Side-chain replacements in a minibinder against a RidA family protein

An arginine sits on a loop of the target, a RidA family protein, offering a partner both a positive charge and a long stalk to lie against. The site around it includes several prolines, a few acidic side chains and a methionine on a helix. The binder is a helical minibinder of 91 residues.

Target sequence: MKNRIFAGVPSEEMAGYAKAVIVGTTVYVSGTTGRDPDTGNFPDNAAQQARNALASIDKALRQAGGSLANAVVSRVYVVDQACAADVTAVLGEVFRDIRPTSTMLICEIPAPGAKVEIEITASLEC

Starting binder sequence: SAEEVKRLKIFVKEAMEMTRAYFDMAERILGGREDPNVERTRRKLEKLEREAQRLIENPESTEEELREALARAIALFREVQALIRELRRQQ

Predicted starting complex, target first:
């Protein structure tokens, strides 16, 4: 039976997804936006949104027995070039010693106010 | 508890935002044409949006009221999904 982690947010039921799925030692974390956990609002600053998203992902990974240190694949979606620059700085800081593979694309993100969305795959063996 | 009420208010807000986004998608598919089902769904959405906002703004809102509003938002989301499928079938 596959292990699933839920953040408990309504979109999980509405869109039929889990926050993370554990398959053996691999943890697949859903694309995560950067809402402030205390207000539910998106900060105006894309770098802050990226930090919020990574904190949320790290929380899910810790529930799976890992952390961001276990990240092996990173996919990052940003809404424009200015956001890409701001988010890249955060990724460079956070992942300096972790070095997951990385993809960054400029694209629309469905949630109004979202400037970044981050998808992480992790391996508990690392 | 006060923490659960705060959490439920955020969830109601998020569910309503997603439902509105999908309804706006239905209106784009409709393209300015008239459709009684779309009009009925719009009225339901607007009514629920007003009620949800009132509950979110009211410091005395209960967990029960907020859980009910959340359930209604999710149910309306399912109605909007069905509406989108029907509108696409008509094209």
């Amino acid at each position: 039976m596959k292990n699933r982690i839920f953040a408990g947010v309504p979109s999980e039921e509405m869109a039929g997804y889990a926050k993370a799925v554990i398959v053996g030692t691999t943890v697949y974390v859903s694309g995560t936006t950067g809402r402030d956990p205390d207000t539910g609002n998106f900060p105006d600053n894309a770098a802050q949104q990226a930090r919020n998203a990574l904190a949320s992902i790290d929380k899910a990974l810790r529930q799976a027995g890992g952390s961001l240190a276990n990240a092996v694949v990173s996919r990052v979606y940003v809404v424009d070039q200015a956001c890409a620059a701001d988010v890249t700085a955060v990724l460079g800081e956070v992942f300096r010693d972790i070095r997951p593979t990385s993809t960054m694309l400029i694209c629309e993100i469905p949630a109004p106010g979202a400037k970044v969305e981050i998808e992480i795959t992790a391996s508990l063996e690392c | 508890s006060a923490e659960e009420v705060k959490r439920l208010k955020i969830f109601v807000k998020e569910a309503m935002e997603m439902t509105r986004a999908y309804f706006d998608m239905a209106e784009r598919i409709l393209g300015g044409r008239e459709d009684p089902n779309v009009e009925r769904t719009r009225r339901k959405l607007e009514k629920l949006e007003r009620e949800a906002q009132r509950l979110i703004e009211n410091p005395e809102s209960t967990e029960e009221e907020l859980r009910e509003a959340l359930a209604r938002a999710i149910a309306l989301f399912r109605e909007v999904q069905a509406l989108i499928r029907e509108l696409r079938r008509q094209q």

Nothing here has been assayed: all structures and effects on binding are a model's predictions.

At the start, the binder's first helix supplies most of the interface. Its E14 and E17 form salt bridges with that arginine, target R35, while its K6, I10 and K13 follow the target loop from D38 to N41. Binder F11, A15 and M18 cover the target's stretch from G8 to M14, joined by L70, I74 and F77 from the binder's third helix. Each variant is made from the best design so far and compared with it, and every replacement is in the binder.

The first variant combines F11D and I74K, and is predicted to stabilize the complex. The phenylalanine covers target G8, V9 and P10, whereas the aspartate touches only P10. The lysine keeps the isoleucine's contacts with target E13 and M14, reaches P10 and forms a salt bridge with E13. Lysine may suit this spot because it has both a nonpolar stalk and a charged tip, though either replacement could be responsible. Both are carried forward.

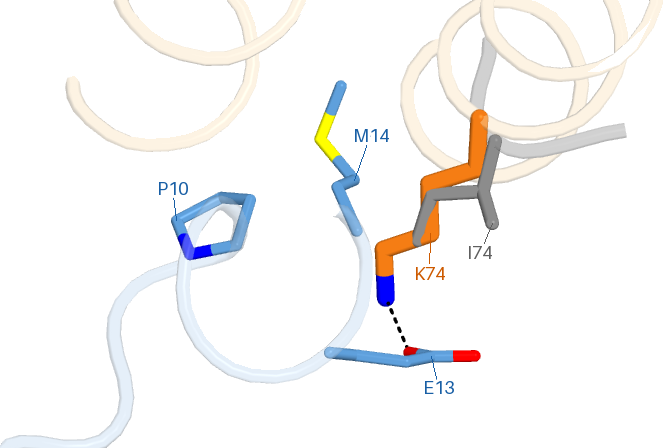
I74K beside target P10, E13 and M14, with the old side chain in gray, the new one in orange and target residues in blue. Throughout, dashed lines are the polar contacts of just the one model drawn; the discussion ignores those that don't recur across predictions.

F77R with R78M is predicted to destabilize the complex severely. Beforehand, binder F77 rests against target M14, and binder R78 has no lasting contact. Afterwards the binder cannot be placed reliably, so there are no new contacts to read. Putting a charge against the nonpolar methionine is a plausible cause. The variant is dropped.

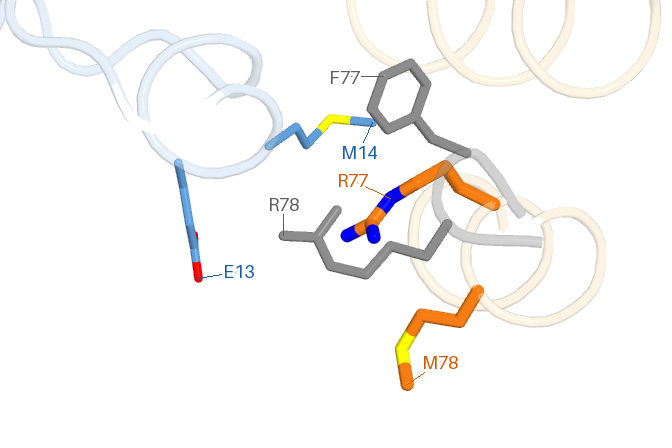
F77R and R78M, shown with target E13 and M14.

Shortening two acidic side chains, E14D and E17D, is predicted to stabilize the complex. Binder residue 14 gives up its salt bridge with target R35 and settles against V9, P10 and S11, adding a hydrogen bond to the S11 backbone to the one it already makes with that residue. Binder D17 still pairs with target R35 and also meets P112. Farther along, binder R20 and A21 reach target P112 and P110, and binder R28 pairs with target E108, although the bridge from binder K74 is lost. Shorter side chains may let more of the helix lie against the target. This becomes the best design so far.

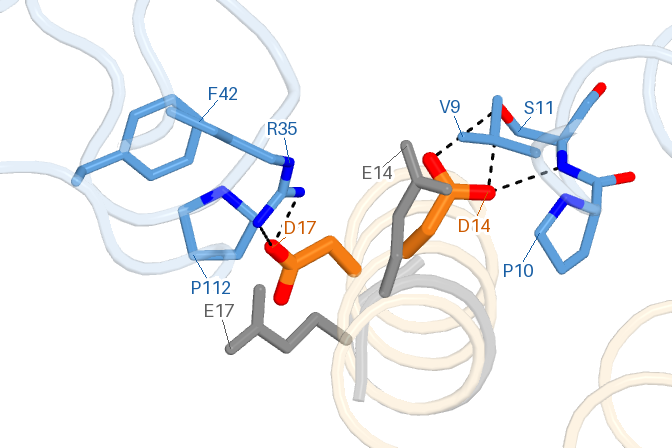
E14D and E17D among target V9, P10, S11, R35 and P112.

Next come A15T and L70Q, together predicted to destabilize the complex. Threonine touches target M14 as alanine does, but glutamine only grazes target P10, where leucine makes a nonpolar contact. Binder K13 also loses its hydrogen bond to target N41 and lies near the like charge of R35. More polar side chains probably suit the proline and methionine poorly, and neither is kept.

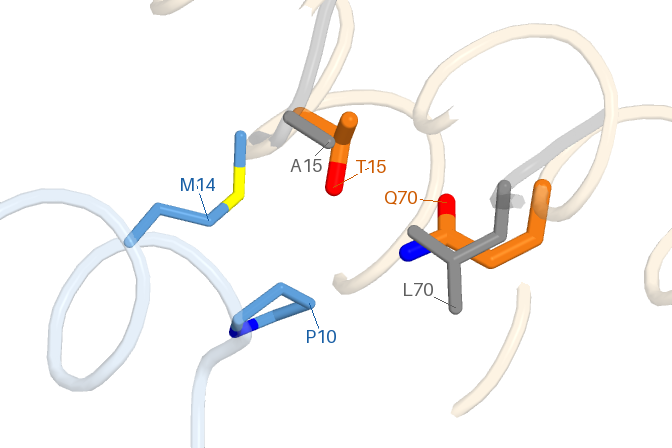
A15T and L70Q next to target P10 and M14.

The variant carrying D11E and D17Y is also predicted to destabilize the complex. Either acid at binder position 11 touches target P10. The tyrosine lies against target R35, F42 and P112 but cannot replace the aspartate's salt bridge, which suggests that a broader contact does not repay the lost charge pair.

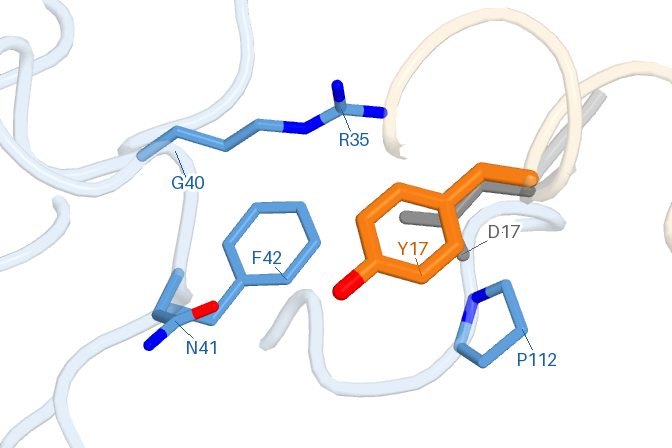
D17Y with target R35, F42 and P112.

For D14V with F77L, the prediction is a destabilized complex. Valine touches target P10 and R35, but its side chain cannot make the aspartate's hydrogen bonds to S11. Leucine keeps the phenylalanine's contact with target M14. The missing hydrogen bonds are the more visible explanation, although the loss of the ring may contribute.

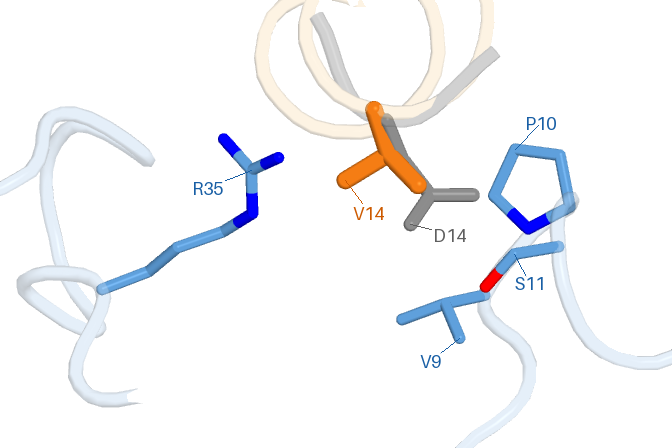
D14V beside target V9, P10, S11 and R35.

Pairing D17L with F77L is likewise predicted to destabilize the complex. Binder L17 lies against target R35 and P112 without a charge to offer, and binder D14 takes up a salt bridge with the arginine instead. That exchange appears insufficient, but because F77L is shared with the previous variant, it could account for some of both losses.

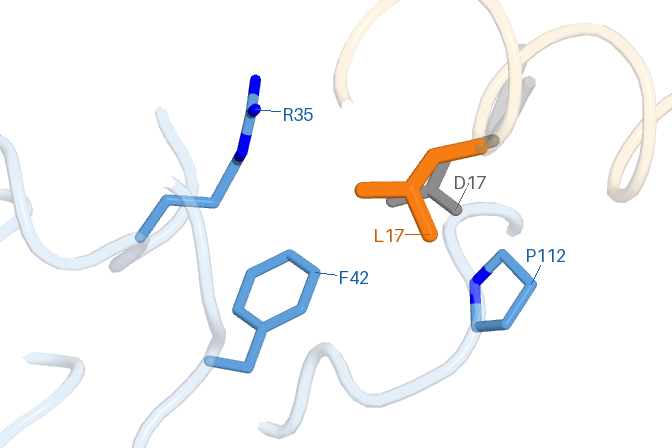
D17L near target R35, F42 and P112.

D14E and S61T leave the predicted stability about the same. Glutamate preserves the aspartate's hydrogen bonds to target S11 and also touches R35, while binder position 61 lies in a loop with no regular target contact. Position 14 thus seems to accept either acid, hinting that D17 mattered more when the two were shortened together. The best design so far is unchanged.

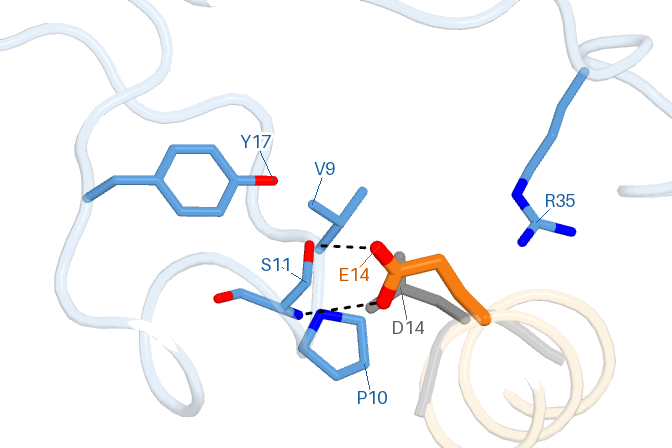
D14E with target V9, P10, S11 and R35.

Together, R7P and R28G are predicted to destabilize the complex. Binder R7 only brushes target G8, and proline makes no consistent contact there. Glycine at position 28 removes the salt bridge to target E108. Both new residues also tend to weaken helices, so the cost could come from the binder's own structure as well as from the lost pair.

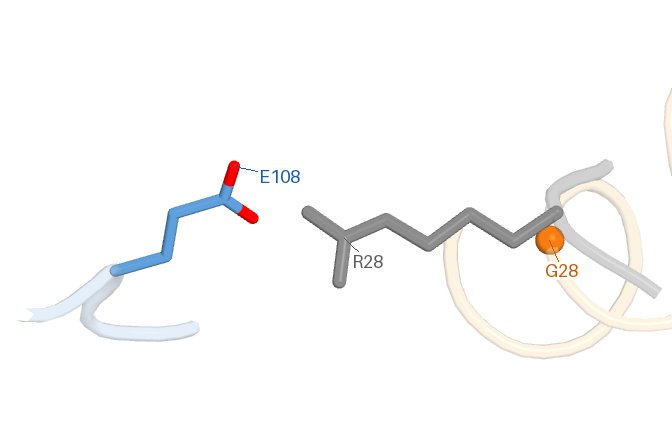
R28G opposite target E108.

With D11E and K13E, the model predicts a strongly destabilized complex. Binder residue 11 stays on target P10. Binder K13 hydrogen-bonds to target N41 and the T39 backbone while lying against G40, and the glutamate trades all of this for a salt bridge with R35. A new charge pair is apparently a poor substitute for that hold on the loop, though the share due to D11E is unknown.

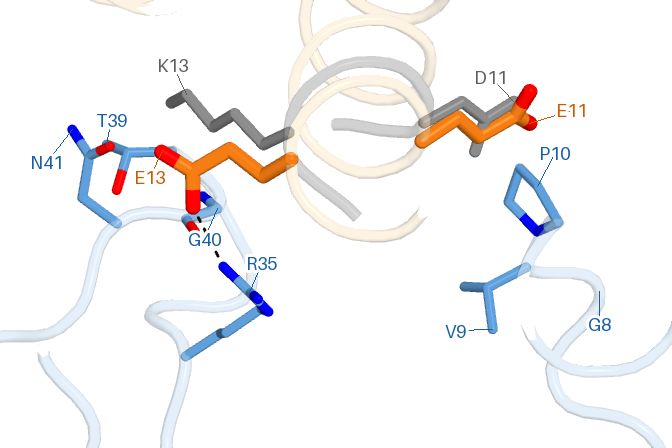
K13E and D11E among target P10, R35, T39, G40 and N41.

The combination of M18G and L70I is predicted to neither stabilize nor destabilize the complex appreciably. Methionine spans target S11, M14 and A15, whereas glycine scarcely reaches M14. Isoleucine keeps the contact with target P10. Binder A15 shifts from target M14 to P10, and binder K74 regains target P10 and its bridge to E13, which may offset the missing side chain. The pair is not adopted.

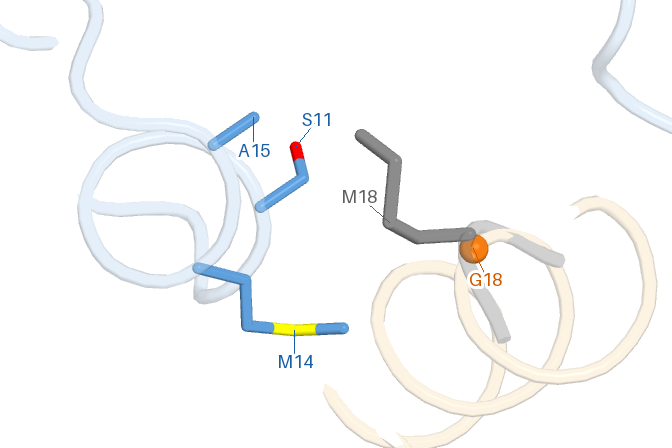
M18G beside target S11, M14 and A15.

K13P with A15G is predicted to destabilize the complex. Proline loses the lysine's hydrogen bonds to target T39 and N41, and glycine retains little of the alanine's contact with target M14. The result fits a role for binder K13 in holding the loop, but proline and glycine in mid-helix could also disturb the fold.

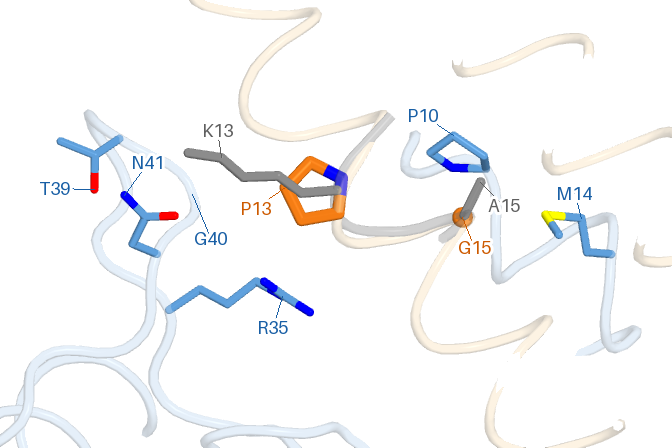
K13P and A15G with target M14, R35, T39, G40 and N41.

Introducing two lysines, T19K and R28K, is predicted to destabilize the complex. Binder T19 has only a glancing contact with target M14, which disappears, and binder K28 preserves the salt bridge with target E108. These contacts do not explain the result.

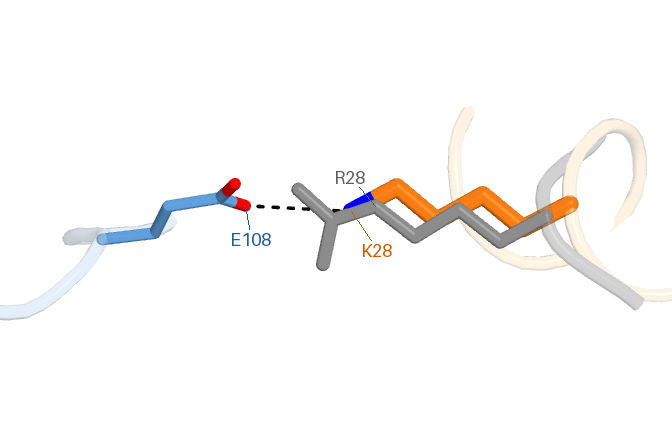
R28K opposite target E108.

Predicted stability holds roughly level with K6R and I10Y. The arginine loses the lysine's salt bridge to target D38. Where isoleucine touches target T39 and G40, tyrosine spreads across V9, R35, P37 and G40. A loss and a gain may cancel, or both may be minor. Neither replacement is carried forward.

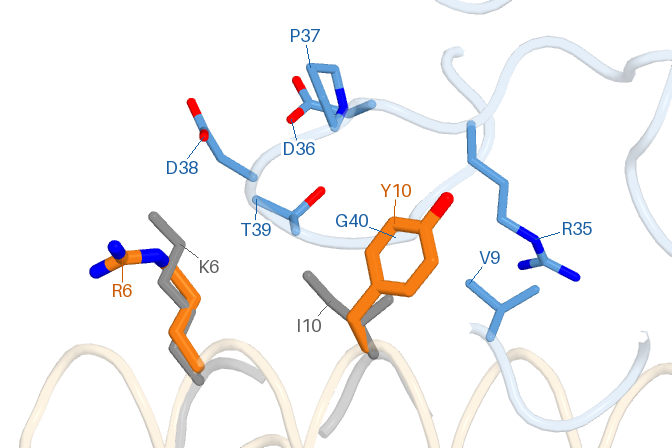
I10Y and K6R along target V9, R35, P37, D38, T39 and G40.

D14E with R28K also makes little difference to predicted stability. The glutamate again keeps the hydrogen bonds to target S11, and the lysine again pairs with target E108. Since R28K is tolerated here, T19K becomes the likelier cause of the loss in the two-lysine variant. The best design so far stands.

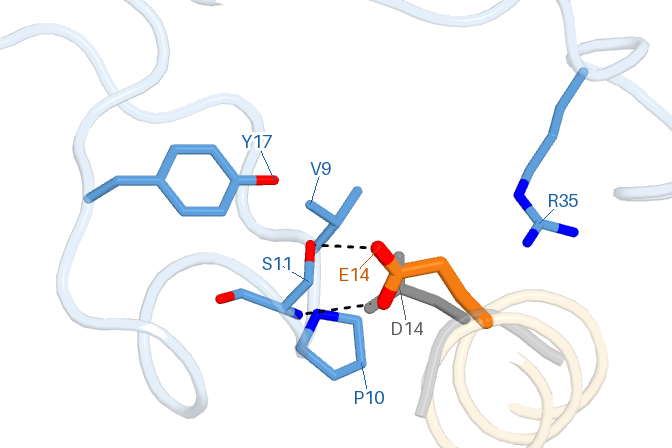
D14E near target V9, P10, S11 and R35.

The pair D17E and R28G is predicted to destabilize the complex. Glutamate maintains the bridge to target R35 but leaves P112, and glycine gives up target E108. Binder R20 and A21 also lose target P112 and P110. The contacts that appeared along this part of the helix when the acids were shortened are thus undone, supporting the idea that they matter.

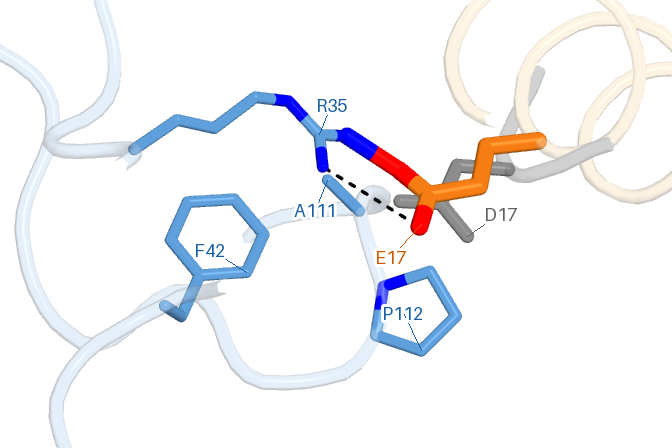
D17E beside target R35, F42, A111 and P112.

A destabilized complex is also predicted for I10V with M18R. Both new side chains touch the same target residues as the old ones, but the arginine brings a charge beside the nonpolar M14 and A15 of the target. Elsewhere, binder K6 loses its bridge to target D38, binder K13 its hydrogen bond to target N41, and binder K74 its contact with target M14. Accommodating the arginine may shift the binder.

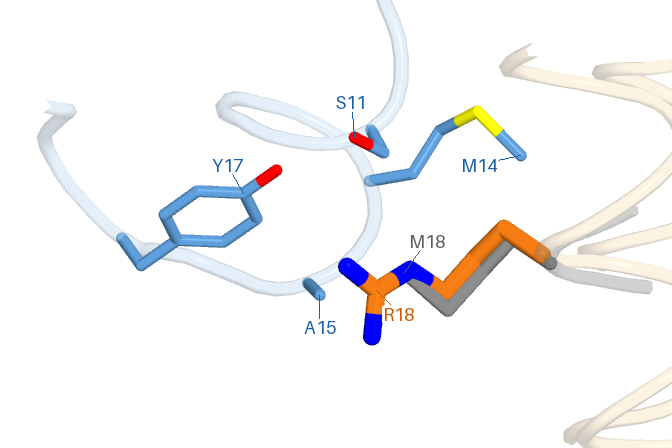
M18R with target S11, M14, A15 and Y17.

R7K and M18L together are predicted to stabilize the complex. Where the arginine merely skims target G8, lysine donates a hydrogen bond to its backbone. Leucine covers target S11, M14 and A15 just as methionine does, and being less flexible it may cost less to hold in place. Either effect could supply the gain, and both replacements enter the best design so far.

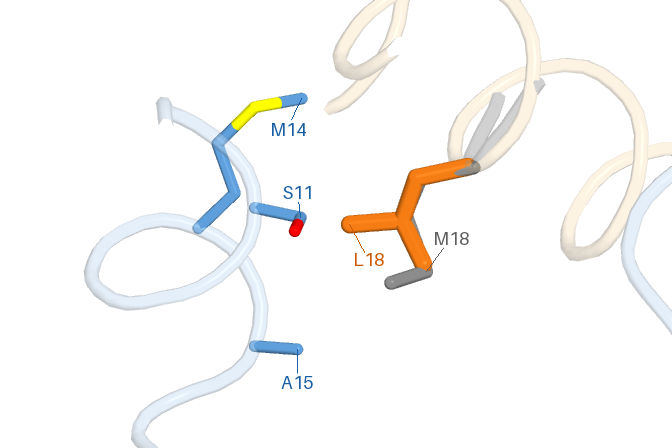
M18L with target S11, M14, A15 and Y17.

Combining D14S with A15I is predicted to destabilize the complex greatly. Serine loses the aspartate's hydrogen bonds to target S11 and its contacts with V9 and P10. Isoleucine extends from target M14 onto P10 and S11, while binder L18 loses target S11 and M14. The bulkier residue may crowd out its neighbor just as a polar anchor is removed. The variant is set aside.

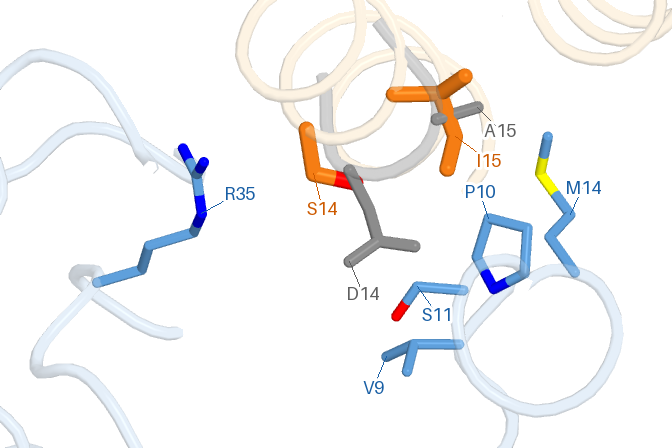
D14S and A15I among target V9, P10, S11, M14 and R35.

The best design overall carries R7K, F11D, E14D, E17D, M18L and I74K. It is predicted to form a far more stable complex than the starting design, and its interface is modelled with confidence.

Final binder sequence: SAEEVKKLKIDVKDAMDLTRAYFDMAERILGGREDPNVERTRRKLEKLEREAQRLIENPESTEEELREALARAKALFREVQALIRELRRQQ

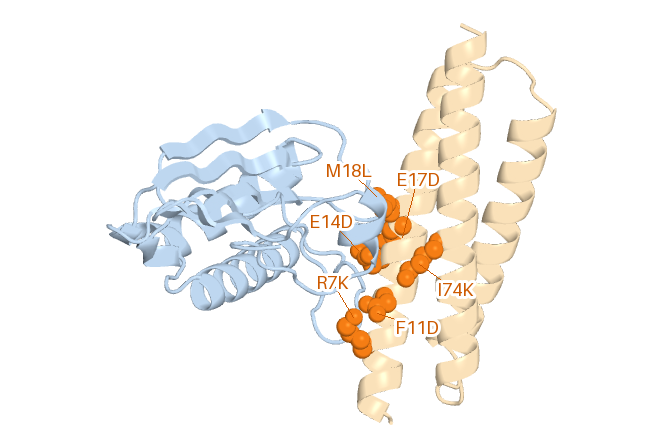
The whole final complex, with the target in pale blue, the binder in pale orange and side chains that differ from the start as orange spheres.

Because replacements came in pairs, what this target wants at any one position remains an inference. The predictions favor a first helix with three central polar anchors: lysine at binder position 13 for the target's T39 to N41 loop, either acid at 14 for target S11, and aspartate at 17 for target R35 and P112. Flanking them, the favored design has a lysine at 7 that reaches the backbone of target G8, and a positive charge at 28 facing target E108.

Around target P10 and M14, the predictions favor a small alanine at binder position 15, leucine at 18, a nonpolar side chain at 70, lysine at 74 and phenylalanine at 77. Binder positions 6 and 10 appear more forgiving, and 18 can shrink in at least one setting. The predictions disfavor arginine at 18 or 77, a reversed charge at 13, uncharged side chains at 14 or 17, and proline or glycine in place of the first helix's polar anchors.